# Side-chain swaps in an antibody Fv directed at TusA

The target is TusA, a small sulfurtransferase from Pseudomonadota. Its binding site combines a helical face of hydrophobic and basic residues, an adjoining loop and an acidic patch.

Target sequence: MEAKQTLDARGLNCPLPILRTKKSLISLQSGETLKVISTDPGSLKDMSSFCSQTGNELLSSQQQGKDFEFVIRKA

Starting Fv: VH: EVQLVESGGGLVQPGGSLRLSCAASGFSLSEGGIHWVRQAPGKGLEWVASIYLFNGSTSYADSVKGRFTISADTSKNTAYLQMNSLRAEDTAVYYCARNFFEVTPDDYILTGMDYWGQGTLVTVSS VL: DIQMTQSPSSLSASVGDRVTITCRASQSIDDELAWYQQKPGKAPKLLIYSASTLQSGVPSRFSGSRSGTDFTLTISSLQPEDFATYYCQQDFQRPYTFGQGTKVEIK

A model of the two together, with the target as the first chain:
Amino acid sequence: MEAKQTLDARGLNCPLPILRTKKSLISLQSGETLKVISTDPGSLKDMSSFCSQTGNELLSSQQQGKDFEFVIRKA
Amino acid sequence: EVQLVESGGGLVQPGGSLRLSCAASGFSLSEGGIHWVRQAPGKGLEWVASIYLFNGSTSYADSVKGRFTISADTSKNTAYLQMNSLRAEDTAVYYCARNFFEVTPDDYILTGMDYWGQGTLVTVSS
Amino acid sequence: DIQMTQSPSSLSASVGDRVTITCRASQSIDDELAWYQQKPGKAPKLLIYSASTLQSGVPSRFSGSRSGTDFTLTISSLQPEDFATYYCQQDFQRPYTFGQGTKVEIK
């Protein structure tokens, strides 16, 4: 899925993937999308919770090996 | 007032076990992470392990992985370091410390370890 | 692992001197670097986090800066209470490594 911006958070550990995701979304306009790549296993739950709590839309959530890829649309 | 108090250190033979405790007051363990940092006599600081309670994330230095287990009990606001298969090179003062994180409107805050206990000595000797 | 190379290993300076301690990361760590002060027999004390943000209660004579992978702790006018060992630590990526330390002695 093509996104306006990609955040490479691989190798980063809790809580950095979520914090960096929030920061990246601040710089986007409503309707734009962010791709986040993480290797932190906690990211799956954390990203879902973050989107639910902030009103941003989690468009996709996929695991490919050790990588977790998320696509988020800014509200 | 934020405080961290370590306990459980002592003298133990190689191959032995100890459990360290880090009792926290003045903050919730879920507001940041709890970390163990050790310092061998006359040496520098070495990160050992971390736990973030909000999602249960744990991490370990390679030198202790498989031997040490970090955990926490939210009802007691206390973190623990279970140390098994101890070696002479594990001899150190063990500090517990916390960091803090928060999301702000423009950015985020992720502090370093802003509060530390006074340490507990672990001596591993025959 | 990310190595944090700290220099100098020790220094002596007079009260009032400007003191600079350098920490180099073996790879990019963005601004995820903290500085700590440790006095003998005491736990470390956080001075600076995020490379340049001063921790609450820390005197303004302490400052931090970054140029690429080089990080600097500066004490603008050294005071007698600044006798201590200083450590940098990266918290970008585990293991969260410390520098080897810099001992600052007051003449």

All structures and binding outcomes here are computational predictions, and none comes from an assay. Binder residues carry HC (heavy chain) or LC (light chain), and unprefixed residues belong to TusA. Numbering is sequential along each chain. The parent is the best design so far.

## 1. HC L110M

HC Leu110, in CDR-H3, rests against Leu16 and Leu19. The swap pushes predicted binding downward, and the parent stays. No reliable pose emerges to explain why, though flexible methionine may cost more to immobilize on this hydrophobic patch.

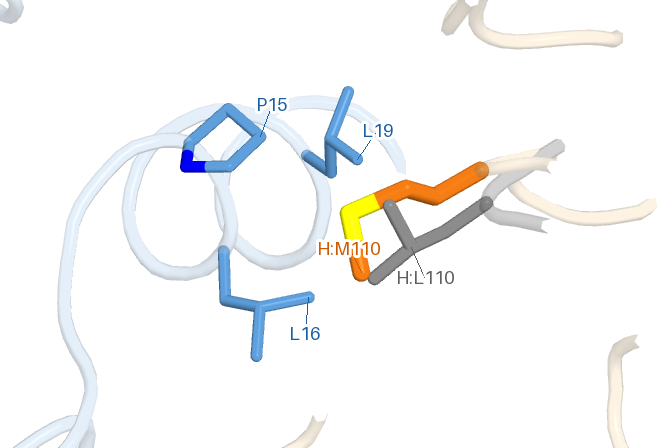
HC L110M beside Pro15, Leu16 and Leu19, with the old side chain gray, the new one orange and target residues blue. Throughout, dashed lines are the polar contacts of just the one model drawn; a bond that most other predictions lack is treated as absent in the text.

## 2. LC D91K + LC Q93L

In CDR-L3, LC Asp91 grazes Leu16 and LC Gln93 lies against Gly11. Following these swaps, the modelled complex shows severely impaired binding. Its geometry is uncertain, and the charge reversal cannot be separated from the loss of a polar side chain.

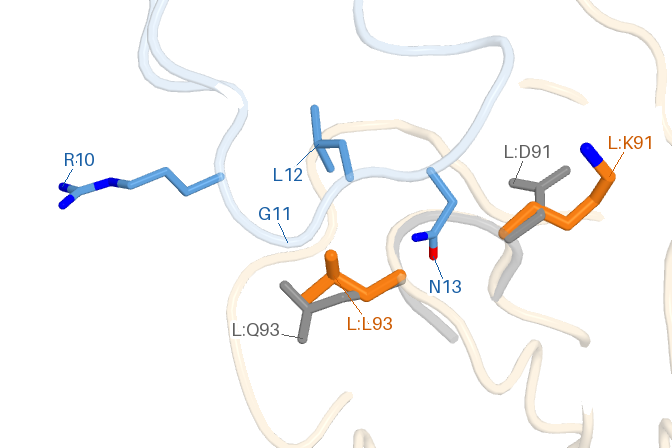
LC D91K + LC Q93L overlaid on the parent's pose, with Arg10, Gly11, Leu12 and Asn13.

## 3. HC N55H + HC Y108F + HC L110W + LC D30E

HC Asn55 hydrogen-bonds to Asp46, and LC Asp30 pairs with Arg20. HC Tyr108 covers Leu19, Arg20 and Lys23, while HC Leu110 meets Leu16 and Leu19. The interface after these swaps is predicted to be far less stable. Tryptophan may crowd the helix, but there is no dependable pose and no swap is isolated.

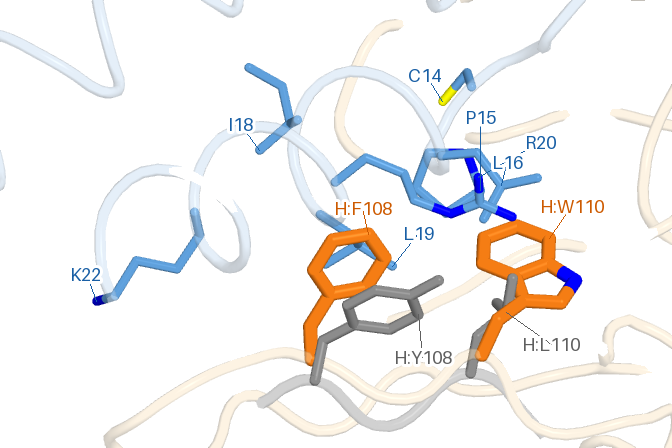
HC Y108F + HC L110W overlaid on the parent's pose, near Leu16, Leu19 and Arg20.

## 4. HC V103F

HC Val103, in CDR-H3, contacts only Lys22. In the computational screen, this swap is predicted to strengthen binding, and it is carried forward. HC Phe103 keeps Lys22 and also reaches Ile18, Leu19 and Phe50. The ring probably buries hydrophobic surface that valine is too short to cover.

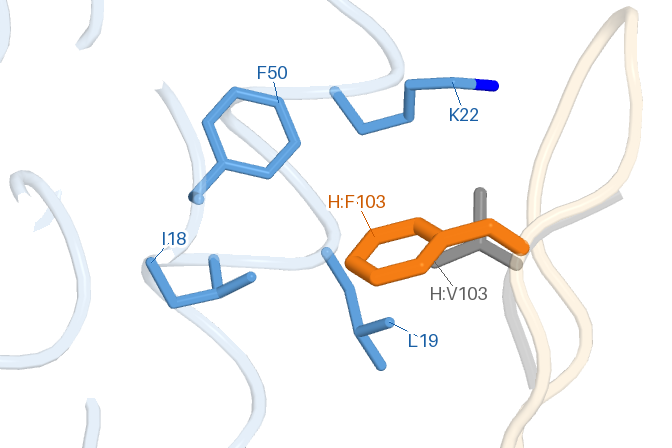
HC V103F with Ile18, Leu19, Lys22 and Phe50.

## 5. HC S57R + LC Q93R

HC Ser57, in CDR-H2, touches Cys14, and LC Gln93 touches Gly11. Upon these swaps, the complex is expected to form more readily, and both enter the parent.

HC Arg57 forms salt bridges with Asp40 and Asp46 and hydrogen-bonds to the Gly42 backbone. LC Arg93 bonds to the Arg10 backbone, lies against Leu12 and engages Asn13 through its own backbone. Elsewhere, HC Tyr52 gains a hydrogen bond to the Cys14 backbone. Matching the acidic patch with a long cationic side chain plausibly helps, although either swap could supply the gain.

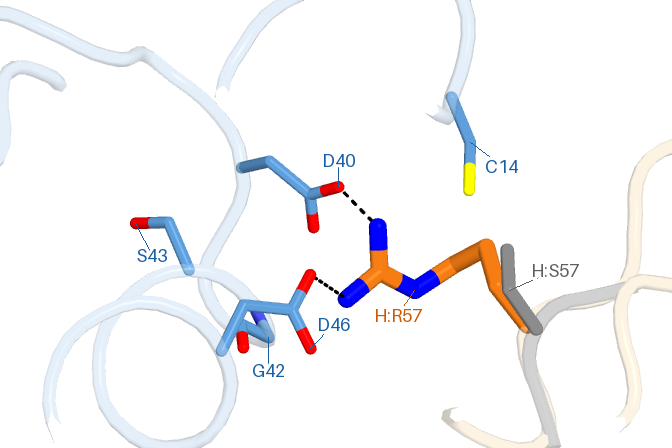
HC S57R with Cys14, Asp40, Gly42, Ser43 and Asp46.

## 6. HC N55R + LC R94Q

HC Asn55 hydrogen-bonds to Asp46, while LC Arg94 bonds to Asn13 and the Leu12 backbone. Following these swaps, the target is predicted to be bound far worse than by the parent.

The pose shifts. HC Arg55 gains a salt bridge to Asp46, but LC Gln94 only skims the target, and the hydrogen bonds to the Cys14 and Gly42 backbones disappear. The new ion pair apparently cannot offset the disrupted network.

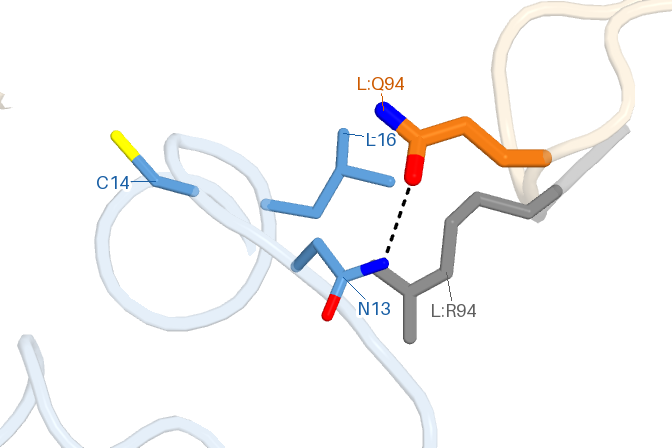
LC R94Q with Asn13, Cys14 and Leu16, the parent overlaid on the new pose.

## 7. HC D107G + HC L110F

HC Asp107 forms a salt bridge with Lys23, and HC Leu110 now contacts Pro15, Leu16 and Leu19. These swaps leave predicted binding basically where it was, so the parent stays. HC Phe110 covers the same residues, while HC Gly107 gives up the salt bridge. That bridge may be dispensable, unless the ring compensates for it.

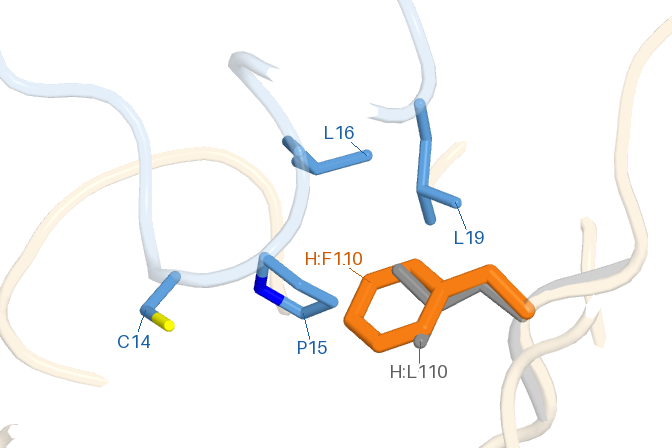
HC L110F with Cys14, Pro15, Leu16 and Leu19.

## 8. HC F103I + HC P105D + HC D107G + LC R94Q

HC Phe103 spans Ile18, Leu19, Lys22 and Phe50, and HC Pro105 brushes Lys22 and Ile26. HC Asp107 pairs with Lys23, and LC Arg94 holds Leu12 and Asn13. Following these swaps, the modelled complex shows greatly impaired binding.

HC Ile103 retains only Leu19, HC Asp105 makes no lasting contact, and HC Gly107 loses the salt bridge. LC Gln94 keeps Asn13 but releases Leu12. Reduced hydrophobic coverage is one of several possible causes.

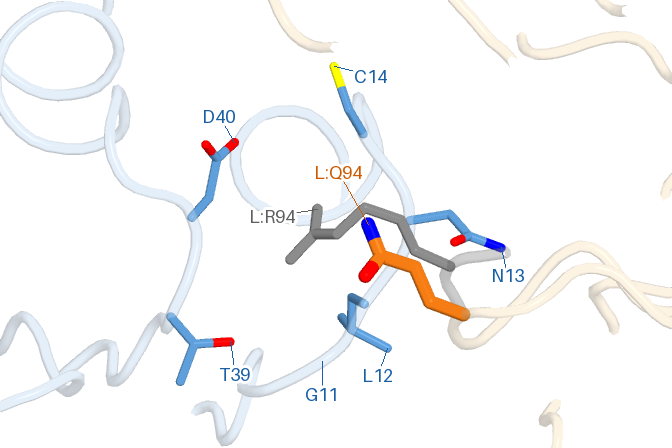
LC R94Q with Gly11 through Cys14, Thr39 and Asp40.

## 9. HC T104I + LC D91R + LC F92L + LC Y96E

The HC Thr104 backbone bonds to Lys22. LC Asp91, LC Phe92 and LC Tyr96 all meet Asn13, with LC Phe92 also touching Leu12 and Arg20. The interface after these swaps is predicted to be more stable, and all four are kept.

LC Glu96 adds a hydrogen bond to Asn13. LC Arg91 and LC Leu92 preserve their backbone bonds to it, while LC Arg93 and LC Arg94 lose theirs. LC Leu92 still touches Leu12, and HC Ile104 has no stable contact. A polar partner for the Asn13 amide may help, but its contribution is not isolated.

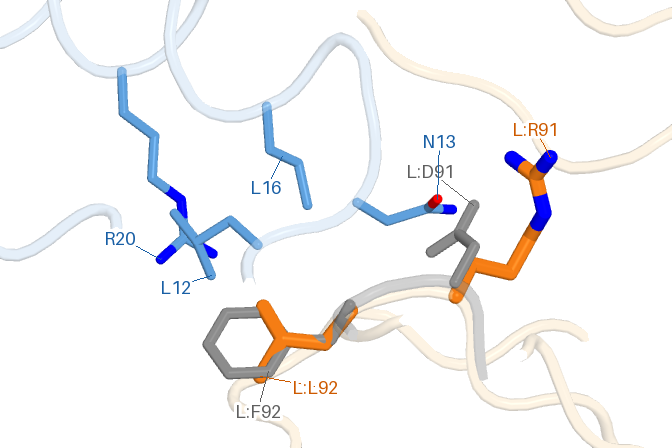
LC D91R + LC F92L with Leu12, Asn13, Leu16 and Arg20.

## 10. HC I104V + HC L110V

HC Ile104 has no consistent partner, whereas HC Leu110 covers Pro15, Leu16 and Leu19. In the screen, the pair is predicted to leave binding about unchanged, and it is not adopted. HC Val104 remains unengaged and HC Val110 reaches only Leu19, suggesting that full coverage from this position is unnecessary.

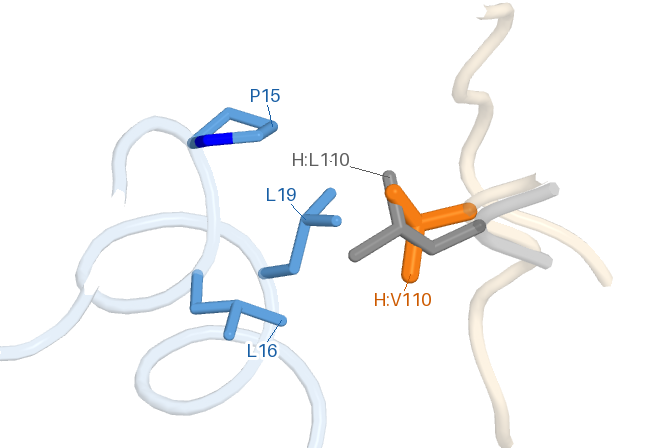
HC L110V with Pro15, Leu16 and Leu19.

## 11. HC I104T + HC Y108F

HC Ile104 is unengaged, while HC Tyr108 lies across Leu16, Leu19, Arg20 and Lys23. Upon these swaps, the complex is expected to form about as readily, and the parent stands.

HC Thr104 restores the backbone bond to Lys22, and HC Phe108 keeps all but Leu16. The tyrosine hydroxyl seems to add little, and the reversion suggests that the gain in design 9 comes mainly from the light chain.

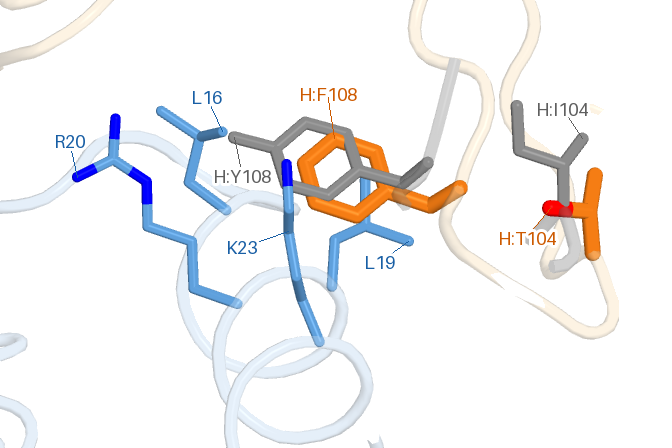
HC I104T + HC Y108F with Leu16, Leu19, Arg20 and Lys23.

## 12. HC F54S + HC P105D

HC Phe54, in CDR-H2, sits against Cys14 and Pro15, while HC Pro105 has no persistent contact. Following these swaps, the target is predicted to be bound much more poorly than by the parent. No trustworthy pose results. Lost aromatic packing, an altered CDR-H3 shape or both could be responsible.

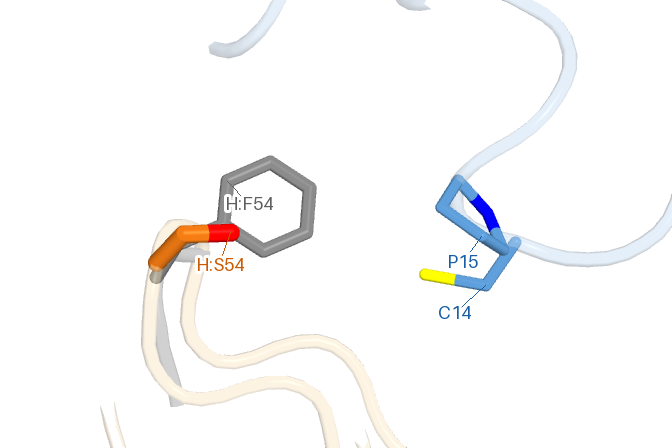
HC F54S with Cys14 and Pro15.

## 13. HC P105D

HC Pro105, which lacks a steady partner, now changes alone. The swap pushes predicted binding sharply downward.

HC Asp105 is equally unengaged, but HC Phe103 leaves Ile18 and Leu19 and picks up Ile26, and HC Tyr52 loses its bond to Cys14. Proline probably shapes the loop that positions the HC Phe103 ring. This swap could suffice to explain designs 8 and 12, leaving the cost of their other swaps unknown.

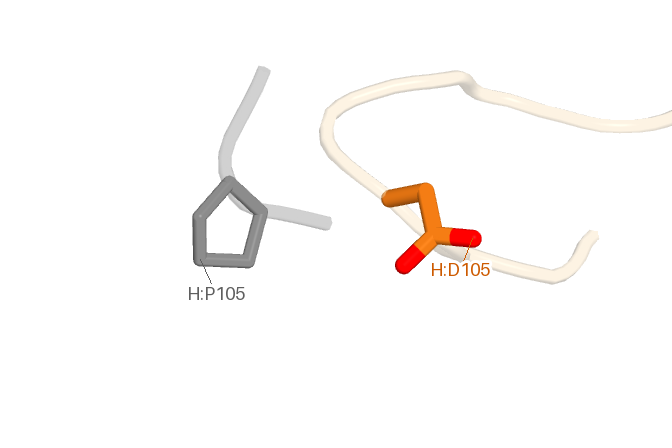
HC P105D with the parent overlaid on the new pose and no target residue near enough to draw.

## 14. HC F101S + HC D107R + LC E32Q + LC R94M

HC Phe101 contacts Pro15 and Leu19. HC Asp107 and LC Glu32 pair with Lys23 and Arg20, respectively, and LC Arg94 bonds to the Leu12 backbone. Following these swaps, the computed complex shows much weaker binding.

HC Ser101 disengages, both salt bridges vanish, and LC Met94 retains only packing against Asn13. The HC Arg107 backbone bonds to Lys22, while HC Phe103 loses Leu19 and Lys22. Poorer packing and a poorer charge match with the basic helix may both contribute.

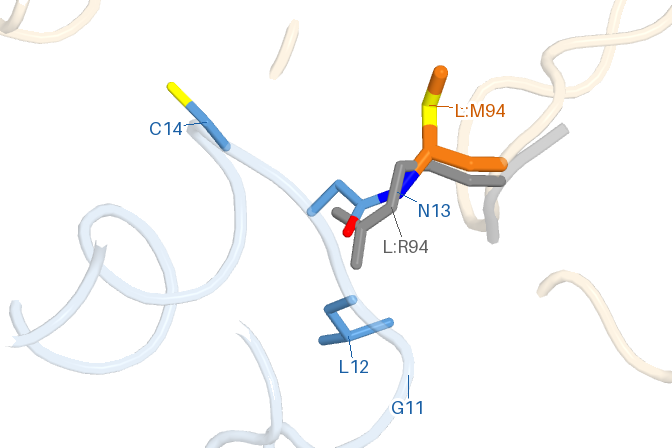
LC R94M with Gly11, Leu12, Asn13 and Cys14.

## 15. HC F103S

HC Phe103 contacts Ile18, Leu19, Lys22 and Phe50. The interface after this swap is predicted to be far less stable. HC Ser103 holds none of these residues, and CDR-H2 loses contacts with Cys14. Together with design 4, this suggests that a large hydrophobic side chain here anchors the wider interface.

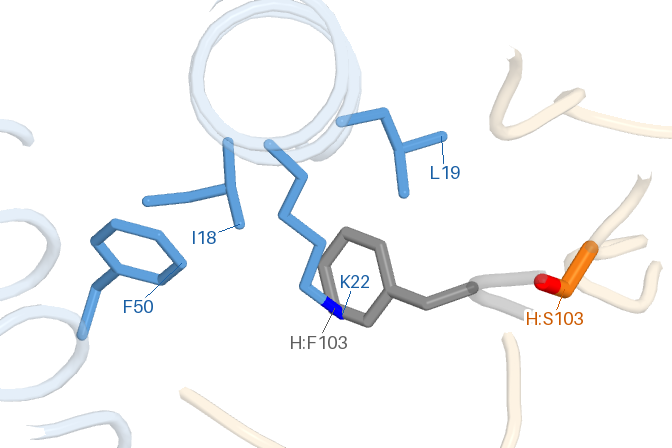
HC F103S with Ile18, Leu19, Lys22 and Phe50.

## What the predictions favor

Design 9 is the overall best, with a confidently modelled interface and far better predicted binding than the start. It carries HC S57R + HC V103F + HC T104I + LC D91R + LC F92L + LC Q93R + LC Y96E.

Final Fv: VH: EVQLVESGGGLVQPGGSLRLSCAASGFSLSEGGIHWVRQAPGKGLEWVASIYLFNGRTSYADSVKGRFTISADTSKNTAYLQMNSLRAEDTAVYYCARNFFEFIPDDYILTGMDYWGQGTLVTVSS VL: DIQMTQSPSSLSASVGDRVTITCRASQSIDDELAWYQQKPGKAPKLLIYSASTLQSGVPSRFSGSRSGTDFTLTISSLQPEDFATYYCQQRLRRPETFGQGTKVEIK

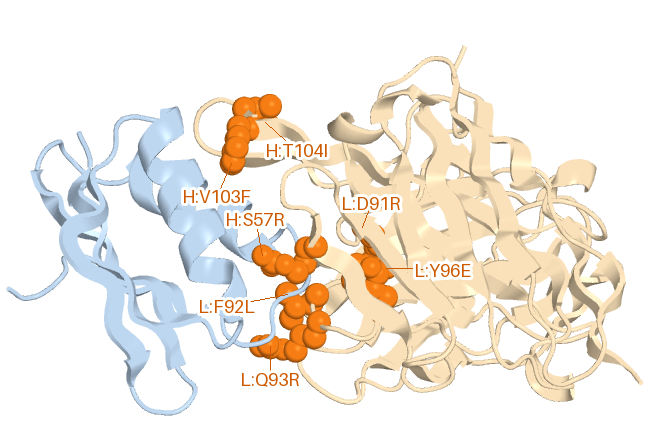
The final complex, with TusA pale blue, the binder pale orange and side chains that differ from the start as orange spheres.

The predictions most clearly favor phenylalanine at HC 103, reaching Ile18, Leu19 and Phe50, supported by proline at HC 105. Aromatic residues at HC 52, 54, 101 and 108 cover the surface from Cys14 to Lys23, though none is tested alone. HC 110 accepts leucine and, in paired swaps, phenylalanine or valine, while HC 104 appears permissive.

Evidence for the polar contacts comes from combined swaps. It favors arginine at HC 57 opposite Asp40 and Asp46, and retaining the acidic LC 30 and LC 32 opposite Arg20. Along the Arg10 to Asn13 loop, it favors hydrogen-bonding partners: arginine at LC 93 and LC 94, and glutamate at LC 96.

The predictions argue against small residues at HC 103, aspartate at HC 105 and methionine at HC 110. Replacing LC Arg94 also warrants caution, since every design that does so has much weaker predicted binding, although always alongside other swaps.